# Mutating a nanobody against a hemolysin-type repeat protein

The target is a hemolysin-type calcium-binding repeat family protein from Rhodobacter capsulatus.

Target sequence: MRGFPFFQINLLDLFKALKVNVLDNSDNRLSAGADSDFVLGLGGADSLAGNDGNDTLLGGTGNDLLLGGAGTDRIDGGAGNDEIYGGKDADRLFGGSGSDTLSGDFGADTLSGGTGRDTFVFVARTADATDVITDFAFGETIQLKGFSGHASYETVNGNDVAVSIDGHVIALLEDAAGRVSDATFTYV

Starting nanobody, numbered sequentially: QVQLQESGGGLVQAGGSLRLSCTASGRLPRSYAMGWFRQAPGKEREFVATVSWALGTTDYADSVKGRFTISRDNAKNTVYLQMNSLKPEDTAVYYCAAGNYLYRYDPDYYDYWGQGTQVTVSS

Backbone model:
Amino acid sequence: MRGFPFFQINLLDLFKALKVNVLDNSDNRLSAGADSDFVLGLGGADSLAGNDGNDTLLGGTGNDLLLGGAGTDRIDGGAGNDEIYGGKDADRLFGGSGSDTLSGDFGADTLSGGTGRDTFVFVARTADATDVITDFAFGETIQLKGFSGHASYETVNGNDVAVSIDGHVIALLEDAAGRVSDATFTYV
Amino acid sequence: QVQLQESGGGLVQAGGSLRLSCTASGRLPRSYAMGWFRQAPGKEREFVATVSWALGTTDYADSVKGRFTISRDNAKNTVYLQMNSLKPEDTAVYYCAAGNYLYRYDPDYYDYWGQGTQVTVSS
């Protein structure tokens, strides 16, 4: 009786069928398709885009560029100084360790800088909802691009800080009372 | 502050070719795409082609696929648009632009624009 050739599915082919991409420790570039993808960059300075679909992008080590795209994405920079852009819809962005830049863009996003001195970017044209920053630390920066006014901030819910600009609450900083001052904000 | 400078426009017969170039005067953010929009008289500015600065991924409008090729030279901060099999419908002012790759199809999300270069395709 002849064996079944499809019993010999190698692991790489299975990962491709499940839309899992495990890269290597070199500097990689990957633009995923419209499906929901899982991408692991490992080491190196990687540039990863999820495009459409609900994607998971893990930078690993190195200074990574991670672009979610459309859909509900989960993005983790890992170690190093990472640049993370959520894109459209509600995203979850984690900087990790190092000095990271996080921009949720469209949708109600959840942002965590992690350790290090992180920068949270808000752009007027994409600030259409209130984002949550879960671990805002003293000395971190909120960069405001394309807004006409200046940010105001107030303690709400006992210990959270609501940040408003141009008539809209753009961010809720959880447990951040006493960590926000006028010096927190930069305007571009 | 980034400034974009286009070159390579002109008059060409239908079926002919032109090559546009655009050089940025400073470094673009890693998240940016650089590419081309065009505007014909009486029409809205429309997407033509882009290339991601970091990823190298190219995107084209359906109307130019197979005829136009965008390429980049990151060392020279320059993108090139090779336009082959030109049609009278390709007549427009072509604008180089740079902006965030995620919103690359929408001119409203581009931060930097060149002055434009006229491309005229005669019958």
């Amino acid at each position: 009786m002849r064996g079944f050739p499809f019993f010999q599915i190698n692991l790489l082919d299975l990962f491709k069928a499940l839309k899992v991409n495990v890269l290597d420790n070199s500097d990689n570039r990957l633009s995923a398709g419209a499906d929901s993808d899982f991408v692991l960059g490992l080491g190196g300075a990687d540039s990863l885009a999820g495009n459409d679909g609900n994607d998971t992008l893990l930078g690993g080590t190195g200074n990574d560029l991670l672009l979610g795209g459309a859909g509900t994405d989960r993005i983790d920079g890992g170690a190093g100084n990472d640049e993370i852009y959520g894109g459209k819809d509600a995203d979850r962005l984690f900087g990790g360790s190092g000095s990271d830049t996080l921009s949720g863009d469209f949708g109600a996003d959840t942002l965590s800088g992690g350790t290090g001195r992180d920068t949270f970017v808000f752009v007027a044209r994409t600030a259409d909802a209130t984002d949550v920053i879960t671990d805002f630390a003293f000395g971190e920066t909120i960069q405001l691009k394309g807004f006409s006014g200046h940010a105001s901030y107030e303690t709400v819910n006992g210990n959270d800080v609501a940040v408003s600009i141009d008539g809209h609450v753009i961010a809720l900083l959880e447990d951040a009372a006493g960590r926000v001052s006028d010096a927190t904000f930069t305007y571009v | 502050q980034v400034q974009l400078q286009e070159s390579g426009g002109g008059l060409v017969q239908a079926g002919g070719s032109l090559r546009l170039s655009c050089t940025a005067s400073g470094r673009l953010p890693r998240s940016y795409a650089m590419g081309w929009f065009r505007q014909a008289p009486g029409k809205e500015r429309e997407f033509v082609a882009t290339v991601s600065w970091a990823l190298g991924t190219t995107d084209y409008a359906d109307s130019v696929k197979g005829r136009f090729t965008i390429s980049r030279d990151n060392a020279k901060n320059t993108v090139y648009l090779q336009m082959n099999s030109l049609k009278p419908e390709d007549t427009a002012v072509y604008y180089c632009a740079a902006g965030n790759y995620l919103y690359r199809y929408d001119p409203d999300y581009y931060d930097y624009w060149g002055q434009g270069t006229q491309v005229t395709v005669s019958s």

All structures and binding outcomes here are computed predictions, not measurements.

## 1. Ser31 to Gly and Tyr103 to Trp

In the starting nanobody, the first template, Ser31 of CDR1 rests on target Tyr85. Tyr103 of CDR3 lies against target Asp105 and Phe106 and hydrogen-bonds to the aspartate. The mutant's predicted engagement with the target fades, and the template is kept.

Trp103 spreads onto target Gly87, Lys88 and Thr126 but loses the hydrogen bond, while Gly31 only grazes target Leu65 and Tyr85. Either loss could outweigh the broader packing.

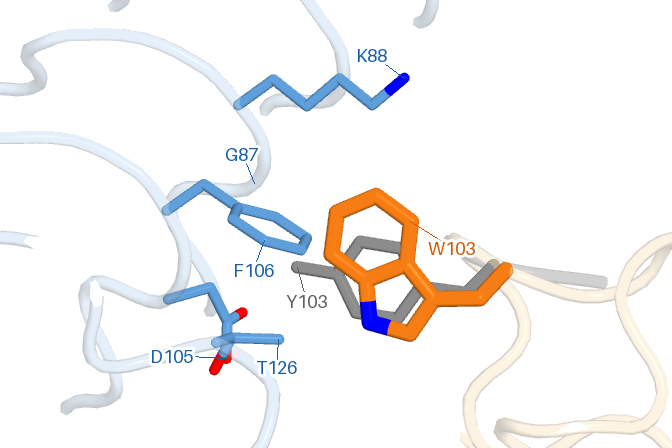
Tyr103 to Trp beside target Lys88, Asp105 and Phe106, with the old side chain gray, the new one orange and target residues blue. Only one of the repeated predictions is pictured each time, with dashes for its possible hydrogen bonds; the text goes by what most predictions agree on, which may be fewer bonds.

## 2. Arg30 to Lys and Asn100 to Lys

Arg30 of CDR1 leans on target Leu65, and Asn100 of CDR3 brushes target Tyr85. This mutant is predicted to bind far more loosely than the template.

It takes up no reliable position on the target, so contacts cannot explain the drop. Losing arginine's branched hydrogen-bond donor or adding charge to CDR3 might be responsible.

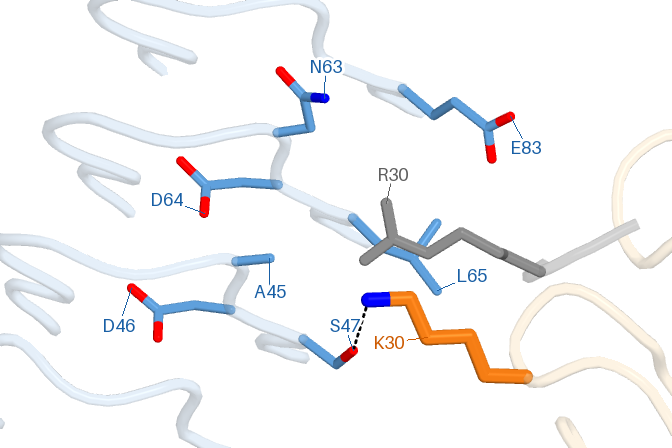
Arg30 to Lys, with target Asp46, Ser47, Asn63, Leu65 and Glu83.

## 3. Asn100 to Asp and Tyr103 to Gly

Within CDR3, Asn100 skims target Tyr85, while Tyr103 engages target Asp105 and Phe106. For this mutant, the computed affinity declines steeply.

No convincing complex emerges. Glycine removes both ring and hydroxyl and makes the loop more flexible, a plausible cause, although the new charge at position 100 may contribute.

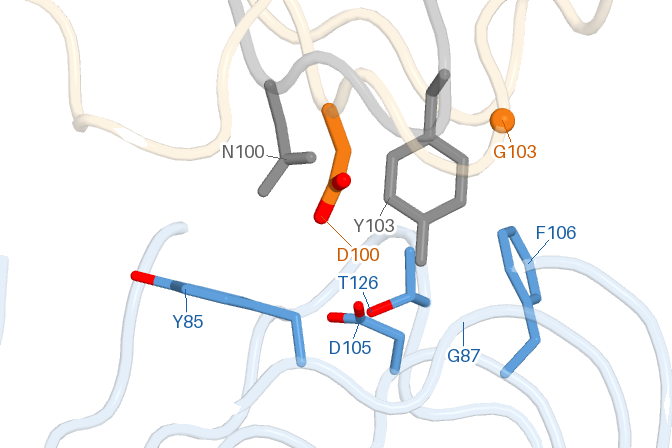
Tyr103 to Gly and Asn100 to Asp, with target Tyr85, Asp105 and Phe106.

## 4. Ser31 to Ala

This mutation removes the hydroxyl from the CDR1 serine that meets target Tyr85. Swapped into the template, it boosts predicted binding, and the mutant becomes the new template.

Ala31 sits on the same tyrosine. A small nonpolar side chain probably suits that ring better than a hydroxyl, which is costly to withdraw from water.

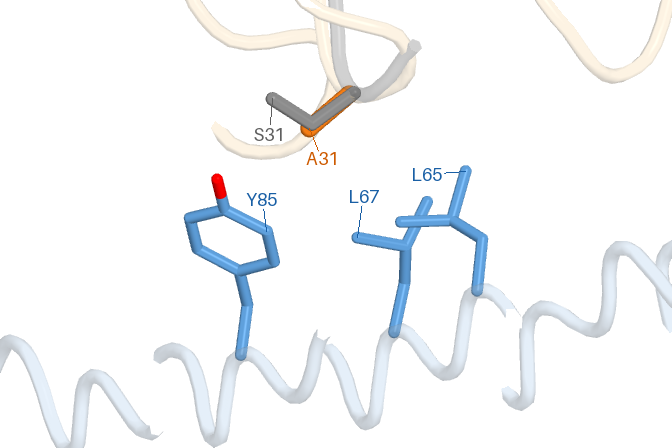
Ser31 to Ala, with target Leu65, Leu67 and Tyr85.

## 5. Asp108 to Glu

Asp108 of CDR3 is linked to target Arg125 by a backbone hydrogen bond. The mutant's engagement is expected to remain about steady, and the template keeps aspartate.

Glu108 makes only glancing contact with that arginine, suggesting that the hydrogen bond contributes little.

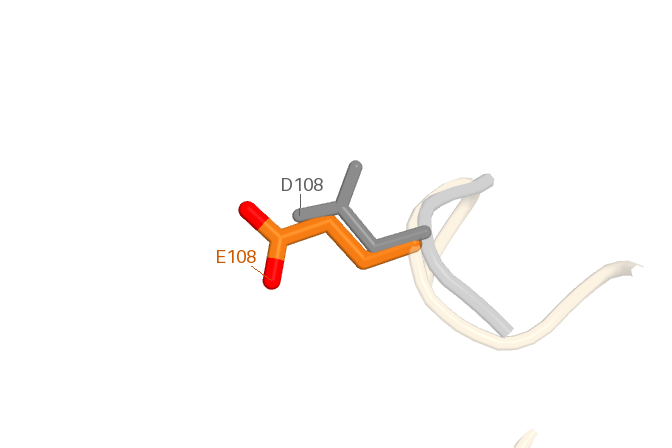
Asp108 to Glu, with no target residue near enough to be drawn.

## 6. Leu102 to Trp and Tyr103 to Val

In the template's CDR3, Leu102 touches target Leu67. Tyr103 now nestles among target Lys88, Asp105, Phe106 and Thr126, still hydrogen-bonded to the aspartate. The prediction is for much looser binding than the template's.

The mutant's placement is uncertain. Tryptophan may be too bulky for the leucine's site, and valine has neither tyrosine's reach nor its hydroxyl.

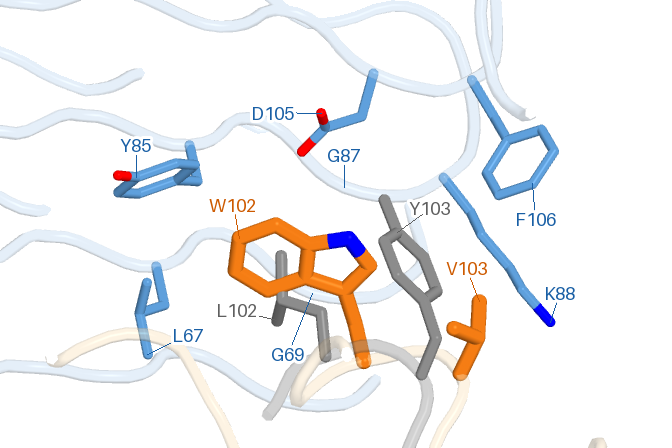
Leu102 to Trp and Tyr103 to Val, with target Leu67, Tyr85, Asp105 and Phe106.

## 7. Ala31 to Gly and Leu102 to Tyr

The nanobody's Ala31 and Leu102 cover target Tyr85 and Leu67, respectively. With both mutations, the modelled affinity falls sharply.

No dependable binding geometry is found. Glycine could leave a gap and tyrosine could crowd the nonpolar patch, but their effects cannot be separated.

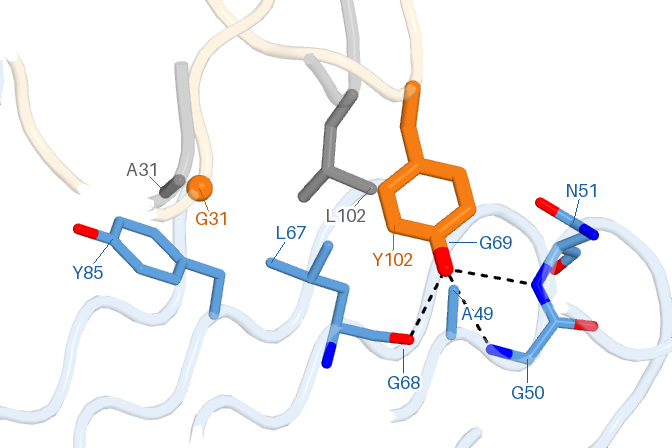
Leu102 to Tyr and Ala31 to Gly, with target Leu67, Gly68, Gly69 and Tyr85.

## 8. Tyr32 to Asp

Tyr32 of CDR1 hydrogen-bonds to target Lys145. Placed in the template, aspartate severely impairs predicted binding.

An acid might seem a natural partner for lysine, yet the mutant has no well-defined docking position. Aspartate may be too short to reach, or the ring may be needed to support the binding loops.

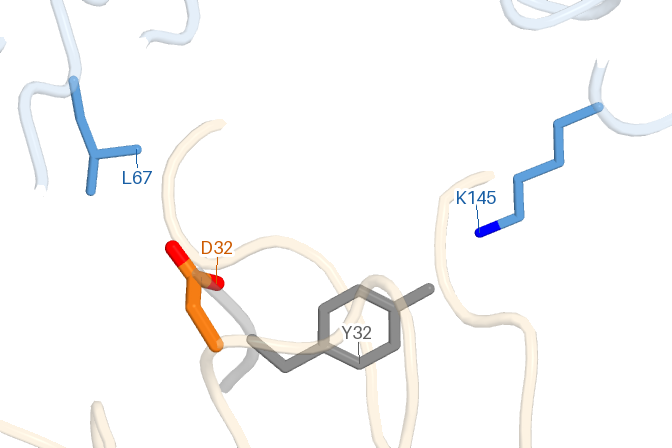
Tyr32 to Asp, superimposed on the template's pose, with target Leu67 and Lys145.

## 9. Ala31 to Leu

Ala31 of CDR1 presents its methyl group to target Tyr85. With leucine there, the modelled engagement weakens, and alanine stays.

Leu31 reaches both Tyr85 and Leu67 of the target. In CDR3, Leu102 loses its contact with that leucine and Tyr101 gains one. The extra bulk seems to disturb the neighboring loop's fit.

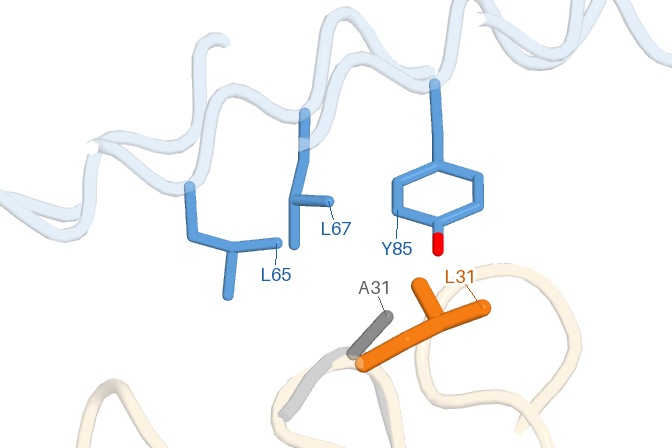
Ala31 to Leu, with target Leu65, Leu67 and Tyr85.

## 10. Ala54 to Glu and Tyr103 to Lys

Ala54 of CDR2 makes a backbone hydrogen bond with target Arg29, while Tyr103 of CDR3 occupies the site around target Asp105 and Phe106. This pair is expected to leave binding far looser than in the template.

Each new charge opposes a nearby target charge, but no trustworthy arrangement results. Possible salt bridges may not repay the loss of the tyrosine ring, though Glu54 could also be unfavorable.

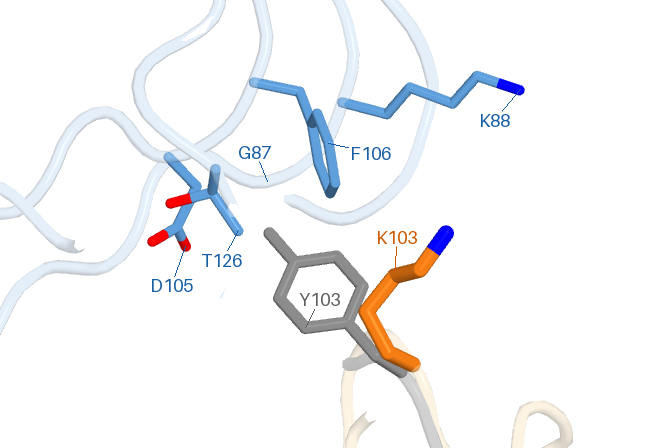
Tyr103 to Lys, with target Lys88, Asp105, Phe106 and Thr126.

## 11. Leu102 to Phe and Tyr109 to Glu

In CDR3, Leu102 meets target Leu67, and Tyr109 lies against target Phe106, Arg125 and Thr126. The mutant's predicted affinity declines greatly.

Its contacts cannot be assigned with confidence. Phenylalanine may fit poorly where leucine sits, or glutamate may forfeit useful aromatic packing.

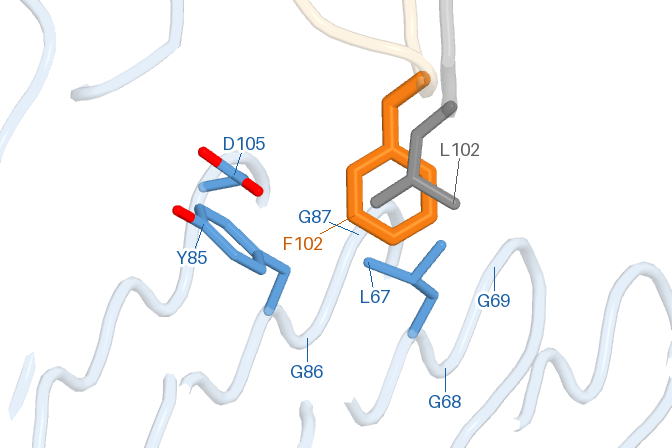
Leu102 to Phe, with target Leu67, Tyr85 and Asp105.

## 12. Arg30 to Thr

In the current template, Arg30 hydrogen-bonds to target Ser47 and the backbones of target Asp46 and Asn63. It also lies along target Leu65 and forms a salt bridge with target Glu83. Introducing threonine impairs computed binding, so arginine is retained.

Thr30 offers only a hydrogen bond to target Glu83. A short, neutral side chain apparently cannot replace the arginine's network.

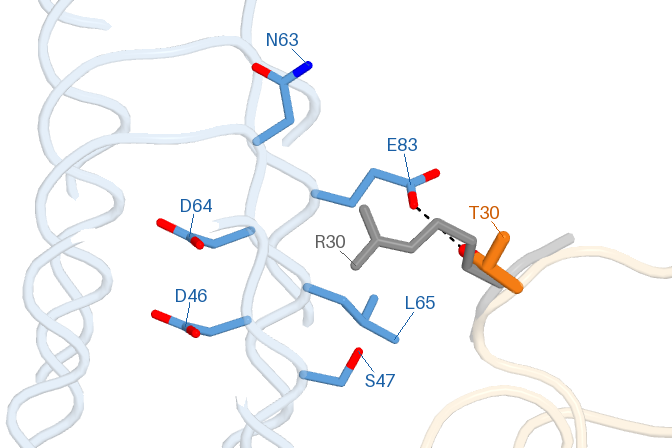
Arg30 to Thr, with target Asp46, Ser47, Asn63, Leu65 and Glu83.

## 13. Arg30 to Asn and Asp111 to Ser

Arg30 holds that same network, and Asp111 of CDR3 forms salt bridges with target Arg125 and Lys145. The mutant's engagement is predicted to diminish.

Asn30 scarcely reaches target Leu65 and Glu83, and Ser111 has no lasting target contact. Either loss of a charged partner could explain the result, which comes despite the nanobody's Leu102 gaining contact with target Tyr85.

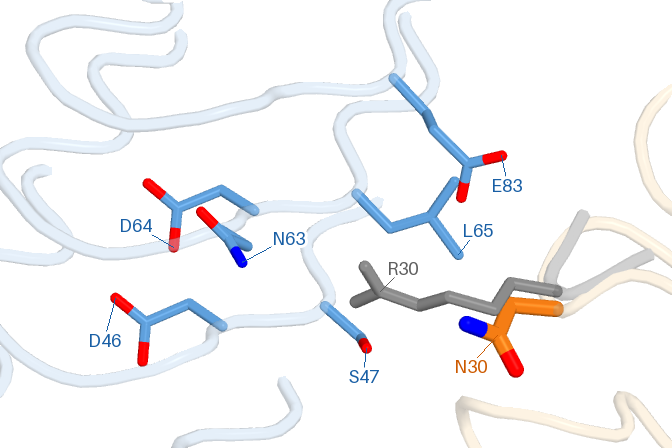
Arg30 to Asn, with target Asp46, Ser47, Asn63, Leu65 and Glu83.

## 14. Trp53 to Leu and Asn100 to His

Trp53 of CDR2 has no persistent partner on the target, and Asn100 of CDR3 lightly touches target Tyr85 and Asp105. Predicted binding is practically indistinguishable from the template's, and neither mutation is adopted.

Leu53 is likewise unengaged. His100 settles against target Tyr85, while the nanobody's Arg30 loses its hydrogen bond to the backbone of target Asp46. Gain and loss may cancel.

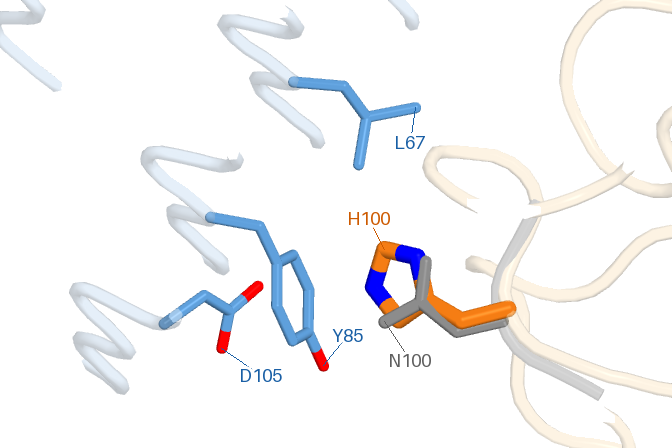
Asn100 to His, with target Leu67, Tyr85 and Asp105.

## 15. Ala33 to Val and Tyr109 to Phe

Ala33 of CDR1 makes no sustained target contact, whereas Tyr109 of CDR3 rests on target Phe106, Arg125 and Thr126. The predicted affinity improves, and both mutations enter the template.

Phe109 keeps those partners, and Val33 remains unengaged. Elsewhere, the nanobody's Leu55 and Tyr101 gain contact with target Ala49, and Tyr101 hydrogen-bonds to the target's Ser31. The nanobody's Arg30 gives up its salt bridge to target Glu83, and Tyr103 its contact with target Thr126. The loops may have settled into a better fit, but neither mutation can be credited alone.

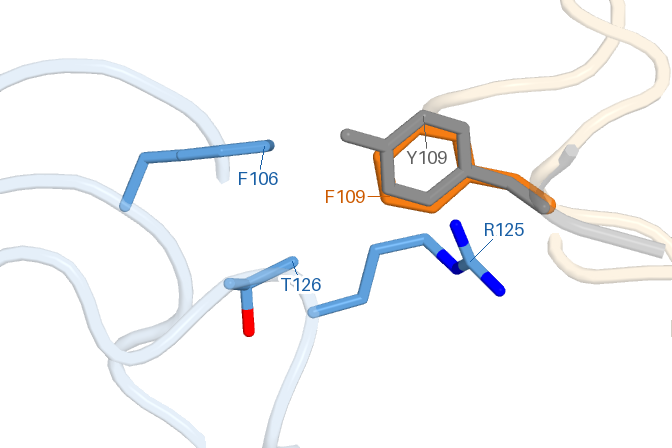
Tyr109 to Phe, with target Phe106, Arg125 and Thr126.

## The resulting design and what the target favors

The best design combines Ser31 to Ala, Ala33 to Val and Tyr109 to Phe. It is predicted to bind far better than the starting nanobody, with moderate confidence in its interface.

Final sequence: QVQLQESGGGLVQAGGSLRLSCTASGRLPRAYVMGWFRQAPGKEREFVATVSWALGTTDYADSVKGRFTISRDNAKNTVYLQMNSLKPEDTAVYYCAAGNYLYRYDPDFYDYWGQGTQVTVSS

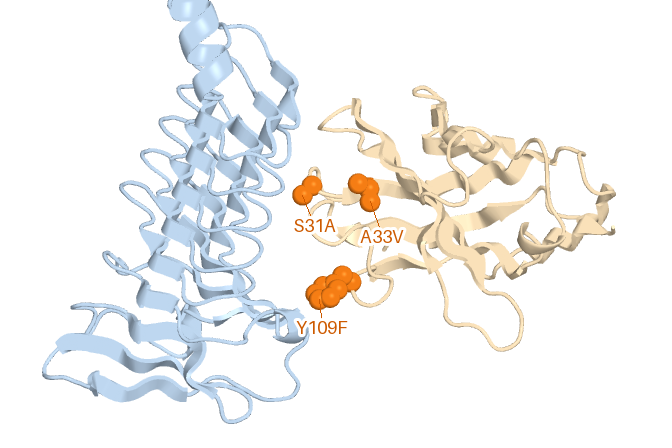
The final complex, with the target pale blue, the nanobody pale orange and side chains that differ from the start as orange spheres.

In CDR1, the predictions favor arginine at position 30 to hydrogen-bond around target Asp46, Ser47 and Asn63, a small nonpolar alanine at 31 against target Tyr85, and tyrosine at 32 for target Lys145. In CDR3, they favor leucine at 102 on target Leu67 and Tyr85, tyrosine at 103 for target Asp105 and Phe106, and an aromatic ring at 109, best as phenylalanine together with Val33. These CDR3 preferences are inferred from paired mutations. The nanobody's Ala54, Leu55, Tyr101 and Asp111 add contacts whose individual worth is untested.

The predictions argue against shortening Arg30, placing leucine at 31 or trading Tyr32 for aspartate. Less directly, they discourage glycine at 31, aromatic bulk at 102, and any tested replacement of Tyr103. Swapping an interface tyrosine for a charged residue fares poorly in every mutant that includes it, even with an opposite charge nearby on the target.